# Antibody edits at a helical surface of FeaR

A protein surface that mixes charged and nonpolar side chains poses a double problem: a binder must cover the nonpolar groups while compensating any charges it removes from water. This site on FeaR, a transcriptional activator from Klebsiella pneumoniae, is such a surface, with arginines and a glutamate among tyrosine, valine and methionine side chains. All structures and outcomes here are computed, and none is measured.

Target sequence: MRPVLHQRDPAPSRREKQFQKIIALIDASIQSEHLRPEWLASETGMSVRSLYRLFADQGLVVAQYIKNRRLDLCAQALQNVHDDEKLAGIGYRWGFSDHSHFSTAFKQRFGVTPGEYRKRCR

Starting antibody Fv: VH: QVQLVQSGAEVKKPGASVKVSCKASGYTFTDDLFEWVRQAPRQGLEWMGEIVTYDAYTRLNQKFKDRVTMTRDTSTSTVYMELSSLRSEDTAVYYCARYIIRANEPYWGQGTLVTVSS VL: DIVMTQTPLSLSVTPGQPASISCRSSQSLEMSDGTSALYWYLHKPGQPPQLLIYEASNRASGVPDRFSGSGSGTDFTLKISRVEAEDVGVYYCMQDSRSPSTFGGGTKVEIK

Co-folded model of the target and the binder:
Amino acid sequence: MRPVLHQRDPAPSRREKQFQKIIALIDASIQSEHLRPEWLASETGMSVRSLYRLFADQGLVVAQYIKNRRLDLCAQALQNVHDDEKLAGIGYRWGFSDHSHFSTAFKQRFGVTPGEYRKRCR
Amino acid sequence: QVQLVQSGAEVKKPGASVKVSCKASGYTFTDDLFEWVRQAPRQGLEWMGEIVTYDAYTRLNQKFKDRVTMTRDTSTSTVYMELSSLRSEDTAVYYCARYIIRANEPYWGQGTLVTVSS
Amino acid sequence: DIVMTQTPLSLSVTPGQPASISCRSSQSLEMSDGTSALYWYLHKPGQPPQLLIYEASNRASGVPDRFSGSGSGTDFTLKISRVEAEDVGVYYCMQDSRSPSTFGGGTKVEIK
């Protein structure tokens, strides 16, 4: 019986480690309306340009990533049949400062309004 | 092929405003960074600010305080720089640059000469 | 503001010879990911500026491999291994680590 050979994955670079820390900070701050690219750059010791490049290396645009994360969490909240939270409240809970902007962005991403989306889940 | 076309040269009096346009042709933009840089006669380059086209977020050189405004119009693929309360030292060539973040290939406009004289 | 100091102010170079331009910043340009927010531009007469090097050492797309950047912290160097006639112009370093972004004073490169 021949022994099985194991290979290790390479250790993540400093740049890869920083990207993961930024993703974790986004997740930890996702409900804050203050989570914007310039805030994120400041909190993580990067310029806005460098932050955008770091995300672009991953095929992402940081501002769009944050917005889509928030919208996905809103959609999950709307799927919860036991959640009676008002539509404006769901947007505010997940970091949108304006219900009109939330509804427009949600419709752009999911093809229907938040109210329509919730109705289909029930 | 991406090209940036800036609006034409302007002559202004002190105290007036100027609005320079920078149009990206052959491409619709949504996730780029645009910068504005100027060069006064016999001077070096000076950074004026930048605008992220996705959400119109701007970072402006505080040297200009409230005198500079940057905007974009996604339907026409155009960014704008407006400089108010013009002074003779604002005479310069104003450049826009599109920084395609994914490709790291800045594309530059041809420059716009703004002359401020009485 | 971060002050960017370039030396020399001008170079007169025989075609095919190397050139070296120094840029020093008043503060470290290192970002939290270990990269330096330091950029090199070439501004030729009658043309807009051209990006050569981003983040201290990376060549921008379409830039010949005779151009190389190096350095970290506060000290940076642009090298041209063999200067050609098309390389004539004013070279600027720029920092983007802190607002406002600032340029060096420029280094004029001419052919002898």

Numbering is sequential along each chain. Each mutant is built on and compared with the incumbent, the best design so far.

## Light-chain Tyr39Arg

Tyr39Arg, in CDR-L1, is predicted to bind far more weakly. The tyrosine lies against target Arg49, whereas the mutant cannot be placed reliably on the target. Repulsion between the arginines is a plausible cause, and the tyrosine stays.

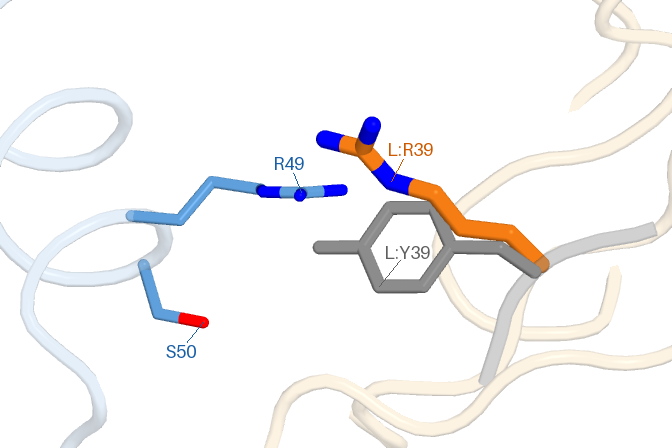
Light-chain Tyr39Arg is overlaid on the earlier pose beside target Arg49 and Ser50, with the old side chain gray, the new one orange and target residues blue. The close-ups each come from a single predicted structure, whose polar contacts are dashed; the text counts only contacts that most of the models share.

## Heavy-chain Asp31Gly

Asp31Gly, in CDR-H1, is predicted to be neutral and is not kept. The aspartate rests on target Val61, while glycine only grazes target Tyr52 and Val61. A carboxylate against a nonpolar side chain probably contributes little to begin with.

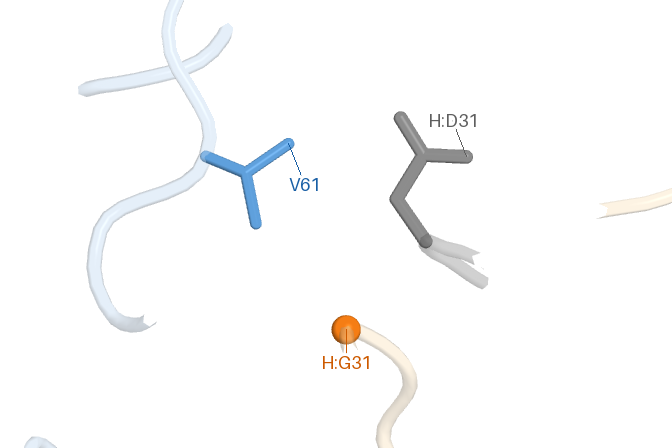
Heavy-chain Asp31Gly is shown with target Val61.

## Light-chain Tyr54Trp

The framework edit Tyr54Trp leaves predicted binding about the same. Either ring lies against target Arg53, and heavy-chain Leu33 gains contact with target Val48. The larger aromatic appears to offer the arginine nothing extra, and the incumbent stands.

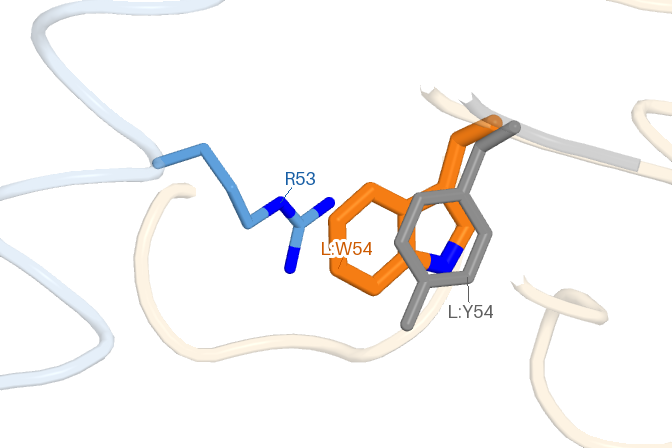
Light-chain Tyr54Trp is shown with target Arg53.

## Heavy-chain Pro106Phe

Pro106Phe, in CDR-H3, is predicted to bind more tightly and becomes the incumbent. Neither residue touches the target consistently in this comparison. Heavy-chain Arg102 gains contact with target Val61, and light-chain Ser32 with target Gln18, while heavy-chain Tyr99 and Ile101 lose target Arg49 and Ala56, respectively. These exchanges give no clear explanation, although removing proline's backbone constraint may let the loop settle differently.

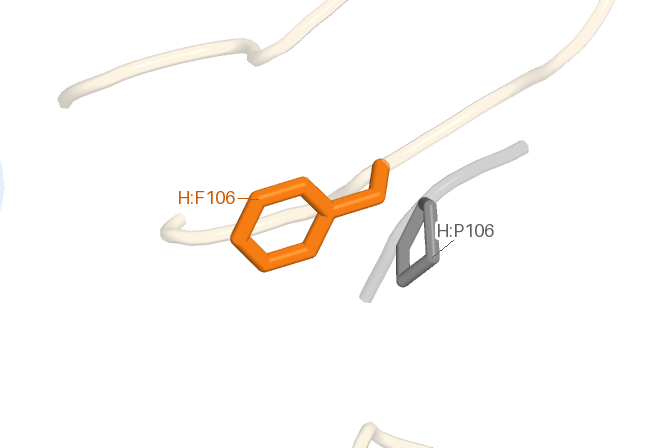
Heavy-chain Pro106Phe is shown with no target residue near enough to draw.

## Light-chain Ser101Tyr

Ser101Tyr, in CDR-L3, is predicted to be beneficial and is carried forward. Serine has no stable target contact and tyrosine only brushes target Val48, so the benefit may be indirect. Heavy-chain Leu33, Tyr54 and Tyr57 gain contacts with target Tyr52, Gln64 and Arg36, respectively, and heavy-chain Asp55 no longer sits near the like charge of target Glu38. These gains apparently outweigh the departure of heavy-chain Ile101 and Arg102 from target Val61.

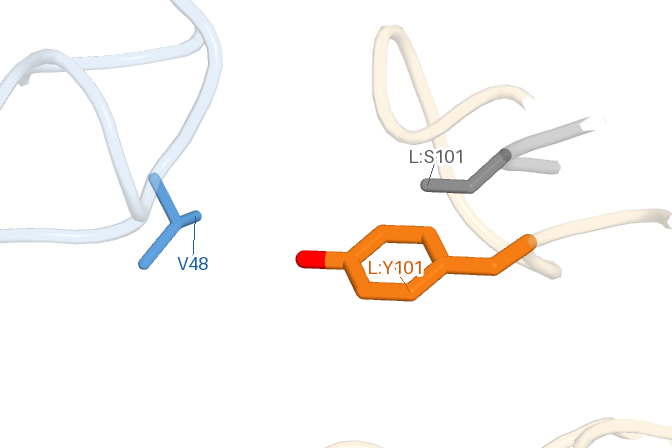
Light-chain Ser101Tyr is shown with target Val48.

## Heavy-chain Val52Ile

Val52Ile, in CDR-H2, is predicted to bind worse and is dropped. Valine skims target Glu38 and Tyr52. Isoleucine meets that tyrosine more fully, but heavy-chain Leu33 loses contact with it. The longer branched side chain may displace a useful neighbor, a cost that new contacts elsewhere with target Arg15, Arg53 and Val61 do not seem to repay.

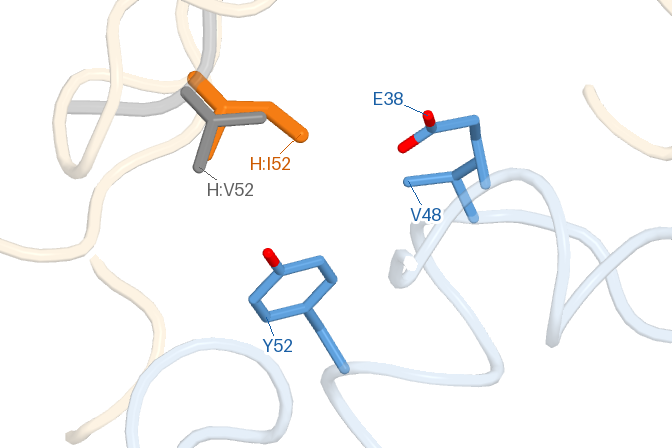
Heavy-chain Val52Ile is shown with target Glu38, Val48 and Tyr52.

## Heavy-chain Leu33Asp

Leu33Asp, in CDR-H1, is predicted to be strongly deleterious. Leucine sits against target Arg49 and Tyr52, whereas aspartate keeps only a marginal contact with the tyrosine and forms no salt bridge to the arginine. The edit probably trades nonpolar packing for a poorly compensated charge. Leucine is retained.

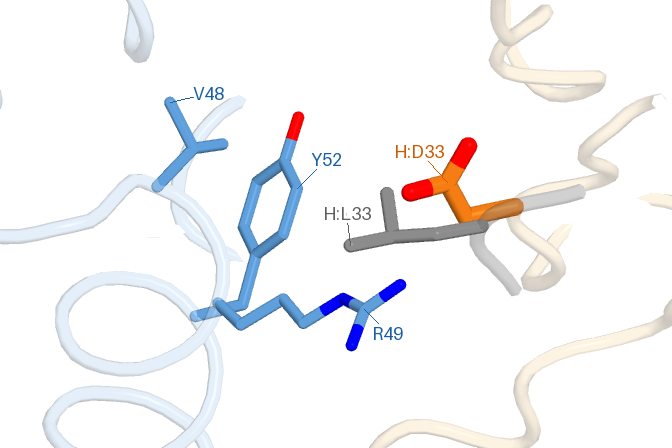
Heavy-chain Leu33Asp is shown with target Val48, Arg49 and Tyr52.

## Heavy-chain Ile101Met

With Ile101Met in CDR-H3, the mutant is predicted to bind more weakly and is set aside. Both side chains contact target Tyr52, but heavy-chain Leu33 loses that ring and heavy-chain Tyr99 loses target Arg49. Flexible methionine may support the surrounding packing less well, despite new hydrogen bonds elsewhere to target Gln64 and Arg49.

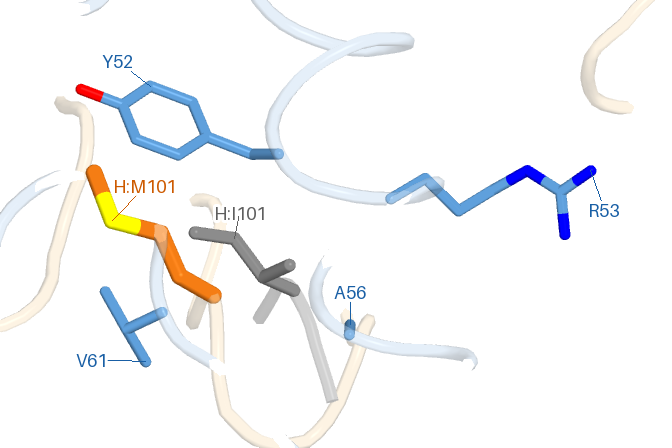
Heavy-chain Ile101Met is shown with target Tyr52, Arg53, Ala56 and Val61.

## Heavy-chain Arg59Tyr

Arg59Tyr, in CDR-H2, is predicted to bind far worse. Arginine lies along target Glu38 and Val48, while tyrosine finds no lasting partner. Heavy-chain Leu33 also loses target Tyr52, and light-chain Ser32 loses a hydrogen bond to target Gly45. Arginine stays, its reach and positive charge probably suiting the nearby glutamate.

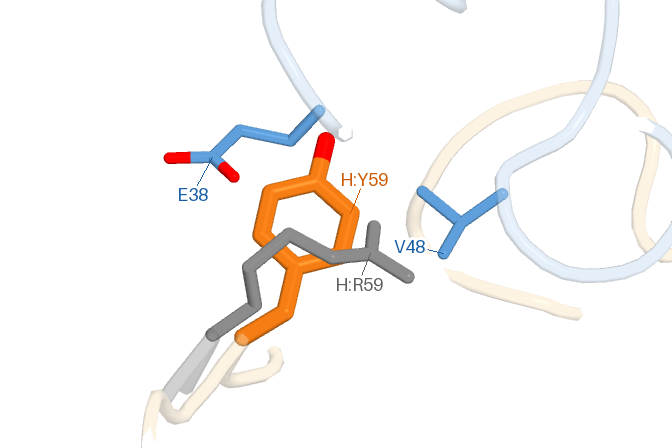
Heavy-chain Arg59Tyr is shown with target Glu38 and Val48.

## Light-chain Gly34Gln

Gly34Gln, in CDR-L1, is predicted to be neutral and is not adopted. Glycine scarcely reaches target Arg14, whereas glutamine lies against it and forms a hydrogen bond. The cost of ordering and desolvating flexible side chains may cancel that gain.

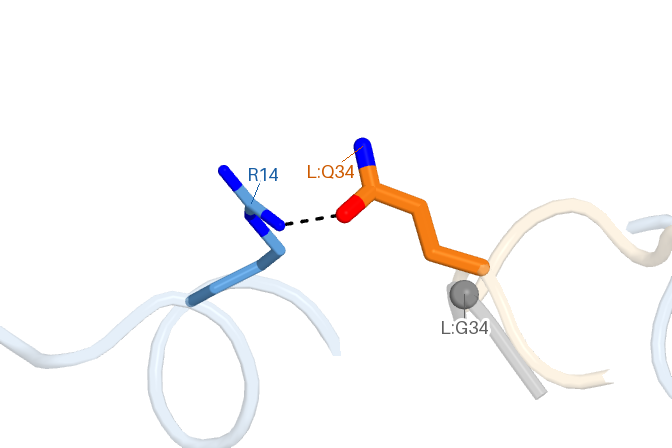
Light-chain Gly34Gln is shown with target Arg14.

## Heavy-chain Tyr57Ser

The CDR-H2 edit Tyr57Ser is predicted to be deleterious, so the incumbent stands. The ring covers target Arg36 and Glu38, and serine holds neither contact. The salt bridge from heavy-chain Asp55 to target Arg36 also disappears, suggesting that the ring helps position that arginine.

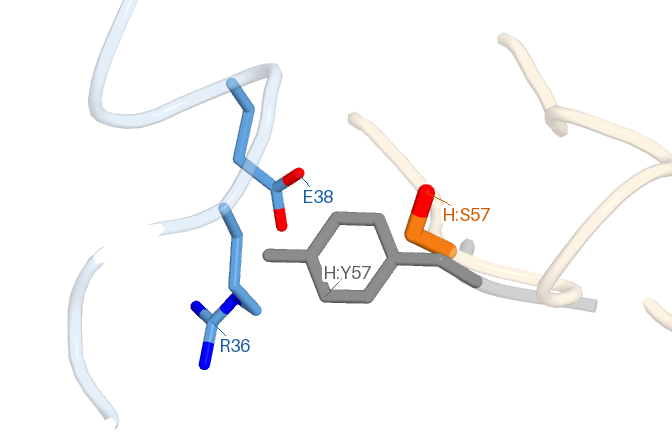
Heavy-chain Tyr57Ser is shown with target Arg36 and Glu38.

## Heavy-chain Val52Tyr

Val52Tyr, in CDR-H2, is predicted to bind better and becomes the incumbent. Where valine makes only glancing contacts, the new ring rests against target Tyr52, and heavy-chain Tyr54 gains target Val61. Isoleucine reaches the same target tyrosine but costs the heavy-chain Leu33 contact, which survives here. A flat aromatic shape therefore seems to matter more than added bulk alone.

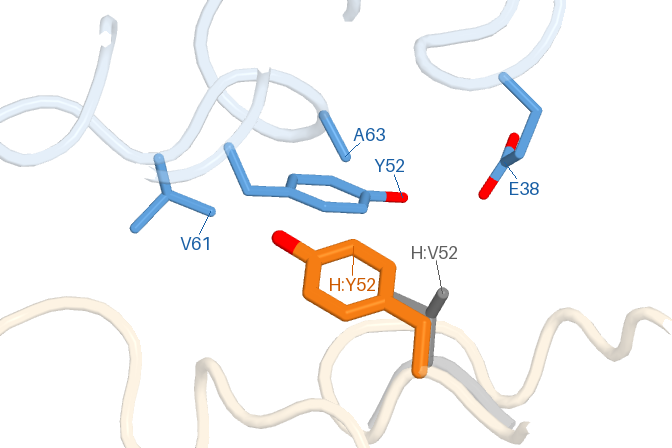
Heavy-chain Val52Tyr is shown with target Glu38, Tyr52, Val61 and Ala63.

## Heavy-chain Phe106Gln

Phe106Gln, in CDR-H3, is predicted to bind about as well as the incumbent, which is retained. Phenylalanine by now lies against target Arg49, and glutamine hardly reaches it. Heavy-chain Glu35 and light-chain Tyr39 lose their polar bonds to that arginine, and heavy-chain Asn104 loses its hydrogen bond to target Arg53. The contacts do not explain why these losses are tolerated.

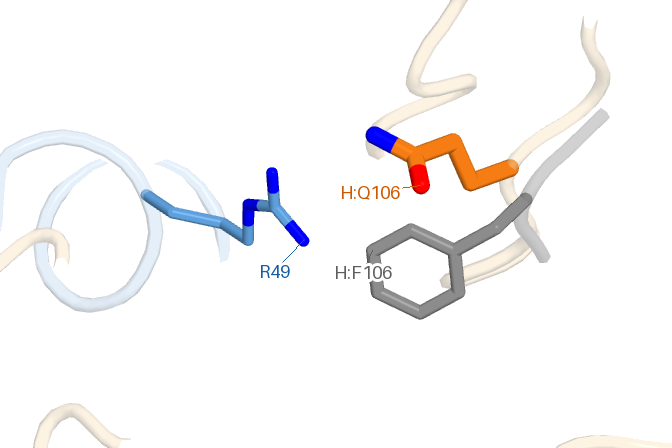
Heavy-chain Phe106Gln is shown with target Arg49.

## Heavy-chain Phe106Glu

Phe106Glu is predicted to be neutral, and phenylalanine stays. Glutamate forms a salt bridge with target Arg49, but the same bonds are lost as with glutamine, so one bridge may simply replace another. Similar outcomes for aromatic, amide and acidic side chains suggest that the earlier gain here comes mainly from removing proline.

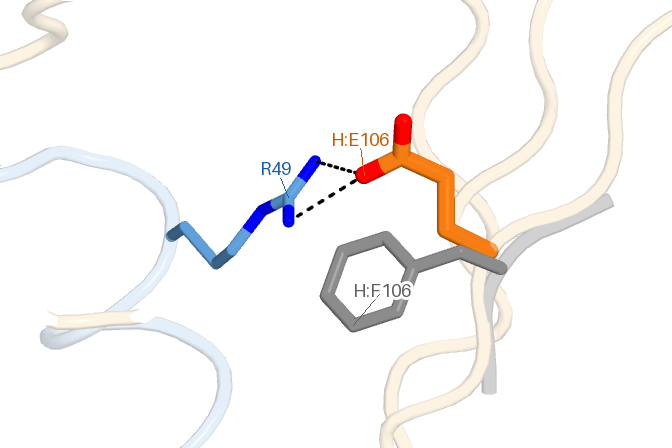
Heavy-chain Phe106Glu is shown with target Arg49.

## Light-chain Asp33Ile

Asp33Ile, in CDR-L1, makes little difference to predicted binding and is not kept. Isoleucine preserves the contact with target Met46 and adds target Gln18. Elsewhere, target Arg53 switches its hydrogen bond from heavy-chain Asn104 to the backbone of heavy-chain Ile101, and light-chain Tyr39 loses its bond to target Arg49. Gains and losses appear to balance.

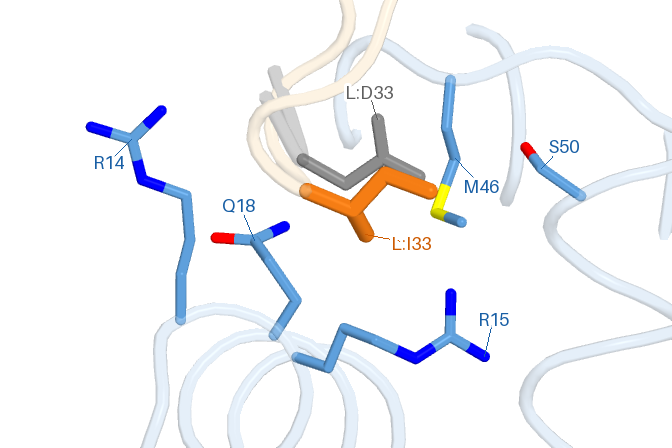
Light-chain Asp33Ile is shown with target Arg14, Arg15, Gln18, Met46 and Ser50.

## Light-chain Ser32Gln

Ser32Gln, in CDR-L1, is predicted to be neutral, and serine remains. Glutamine gives up serine's side-chain hydrogen bonds to target Gln18 and the backbone of target Thr44 and Gly45. It keeps the packing and the backbone-to-backbone bond with that glycine, which may be the more important interactions.

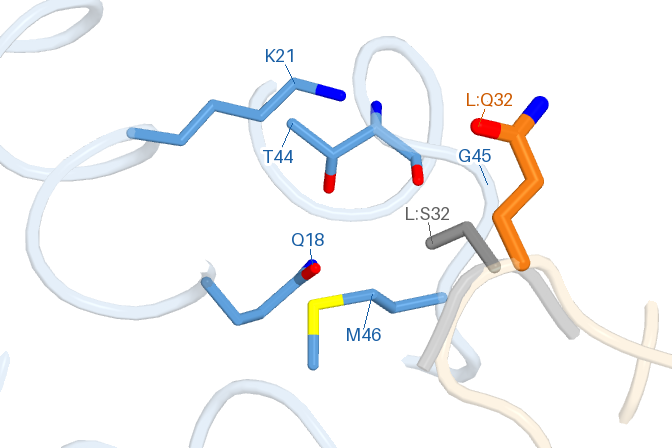
Light-chain Ser32Gln is shown with target Gln18, Lys21, Thr44, Gly45 and Met46.

## Light-chain Tyr101Pro

Tyr101Pro, in CDR-L3, is predicted to bind more weakly and is dropped. The faint contact with target Val48 vanishes, as do hydrogen bonds from heavy-chain Asn104 to target Arg53 and from light-chain Tyr39 to target Arg49. Neutral mutants lose those bonds too, so they are an insufficient explanation. Since tyrosine outranks both serine and proline, its bulk may brace the neighboring loops.

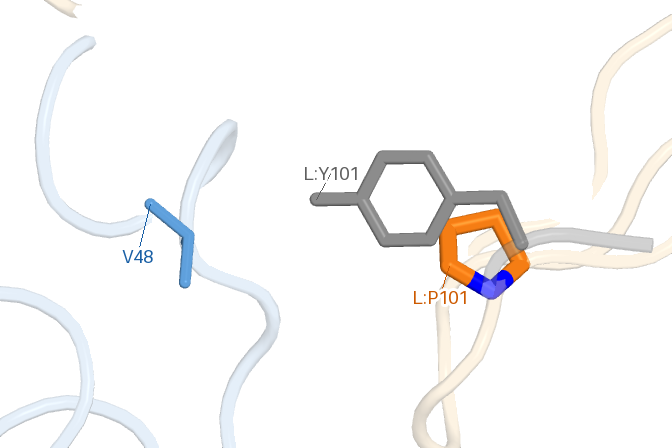
Light-chain Tyr101Pro is shown with target Val48.

## Heavy-chain Val52Tyr and Pro106Phe with light-chain Ser101Tyr

The best design overall carries these three edits. It is predicted to bind far more tightly than the start, and its interface is modelled with confidence.

Final sequence: VH: QVQLVQSGAEVKKPGASVKVSCKASGYTFTDDLFEWVRQAPRQGLEWMGEIYTYDAYTRLNQKFKDRVTMTRDTSTSTVYMELSSLRSEDTAVYYCARYIIRANEFYWGQGTLVTVSS VL: DIVMTQTPLSLSVTPGQPASISCRSSQSLEMSDGTSALYWYLHKPGQPPQLLIYEASNRASGVPDRFSGSGSGTDFTLKISRVEAEDVGVYYCMQDSRSPYTFGGGTKVEIK

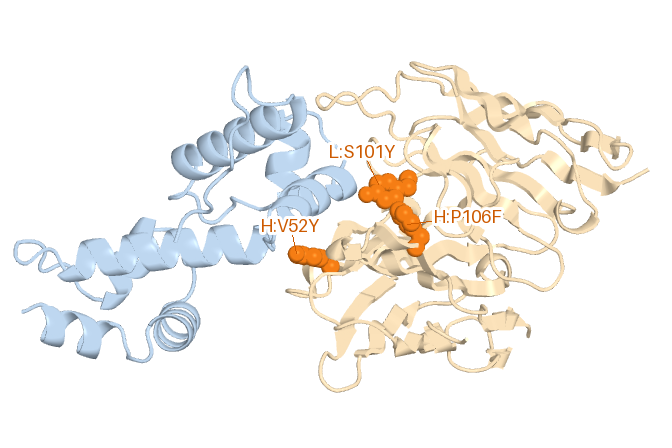
The final complex is shown with the target pale blue, the binder pale orange and the side chains that differ from the start as orange spheres.

## What the predictions favor against FeaR

The predictions favor a closely fitted nonpolar surround for target Tyr52: leucine at heavy-chain 33, tyrosine at heavy-chain 52 and isoleucine at heavy-chain 101. Target Arg49 is met by rings and acids, with light-chain Tyr39 and heavy-chain Tyr99 alongside it and salt bridges from heavy-chain Glu35 and light-chain Asp96, although of these only light-chain Tyr39 is tested directly. Around target Arg36 and Glu38, the preference is for a ring at heavy-chain 57 and a long, positive side chain at heavy-chain 59. Tyrosine at light-chain 101 and a non-proline residue at heavy-chain 106 appear to help indirectly.

The predictions disfavor a positive charge at light-chain 39, an acid at heavy-chain 33, a small residue at heavy-chain 57 and tyrosine at heavy-chain 59. Even conservative swaps around target Tyr52 fare worse where heavy-chain Leu33 loses its contact. Heavy-chain 31 and light-chain 32, 33, 34 and 54 tolerate the edits tried, but added contacts there bring no predicted gain in binding.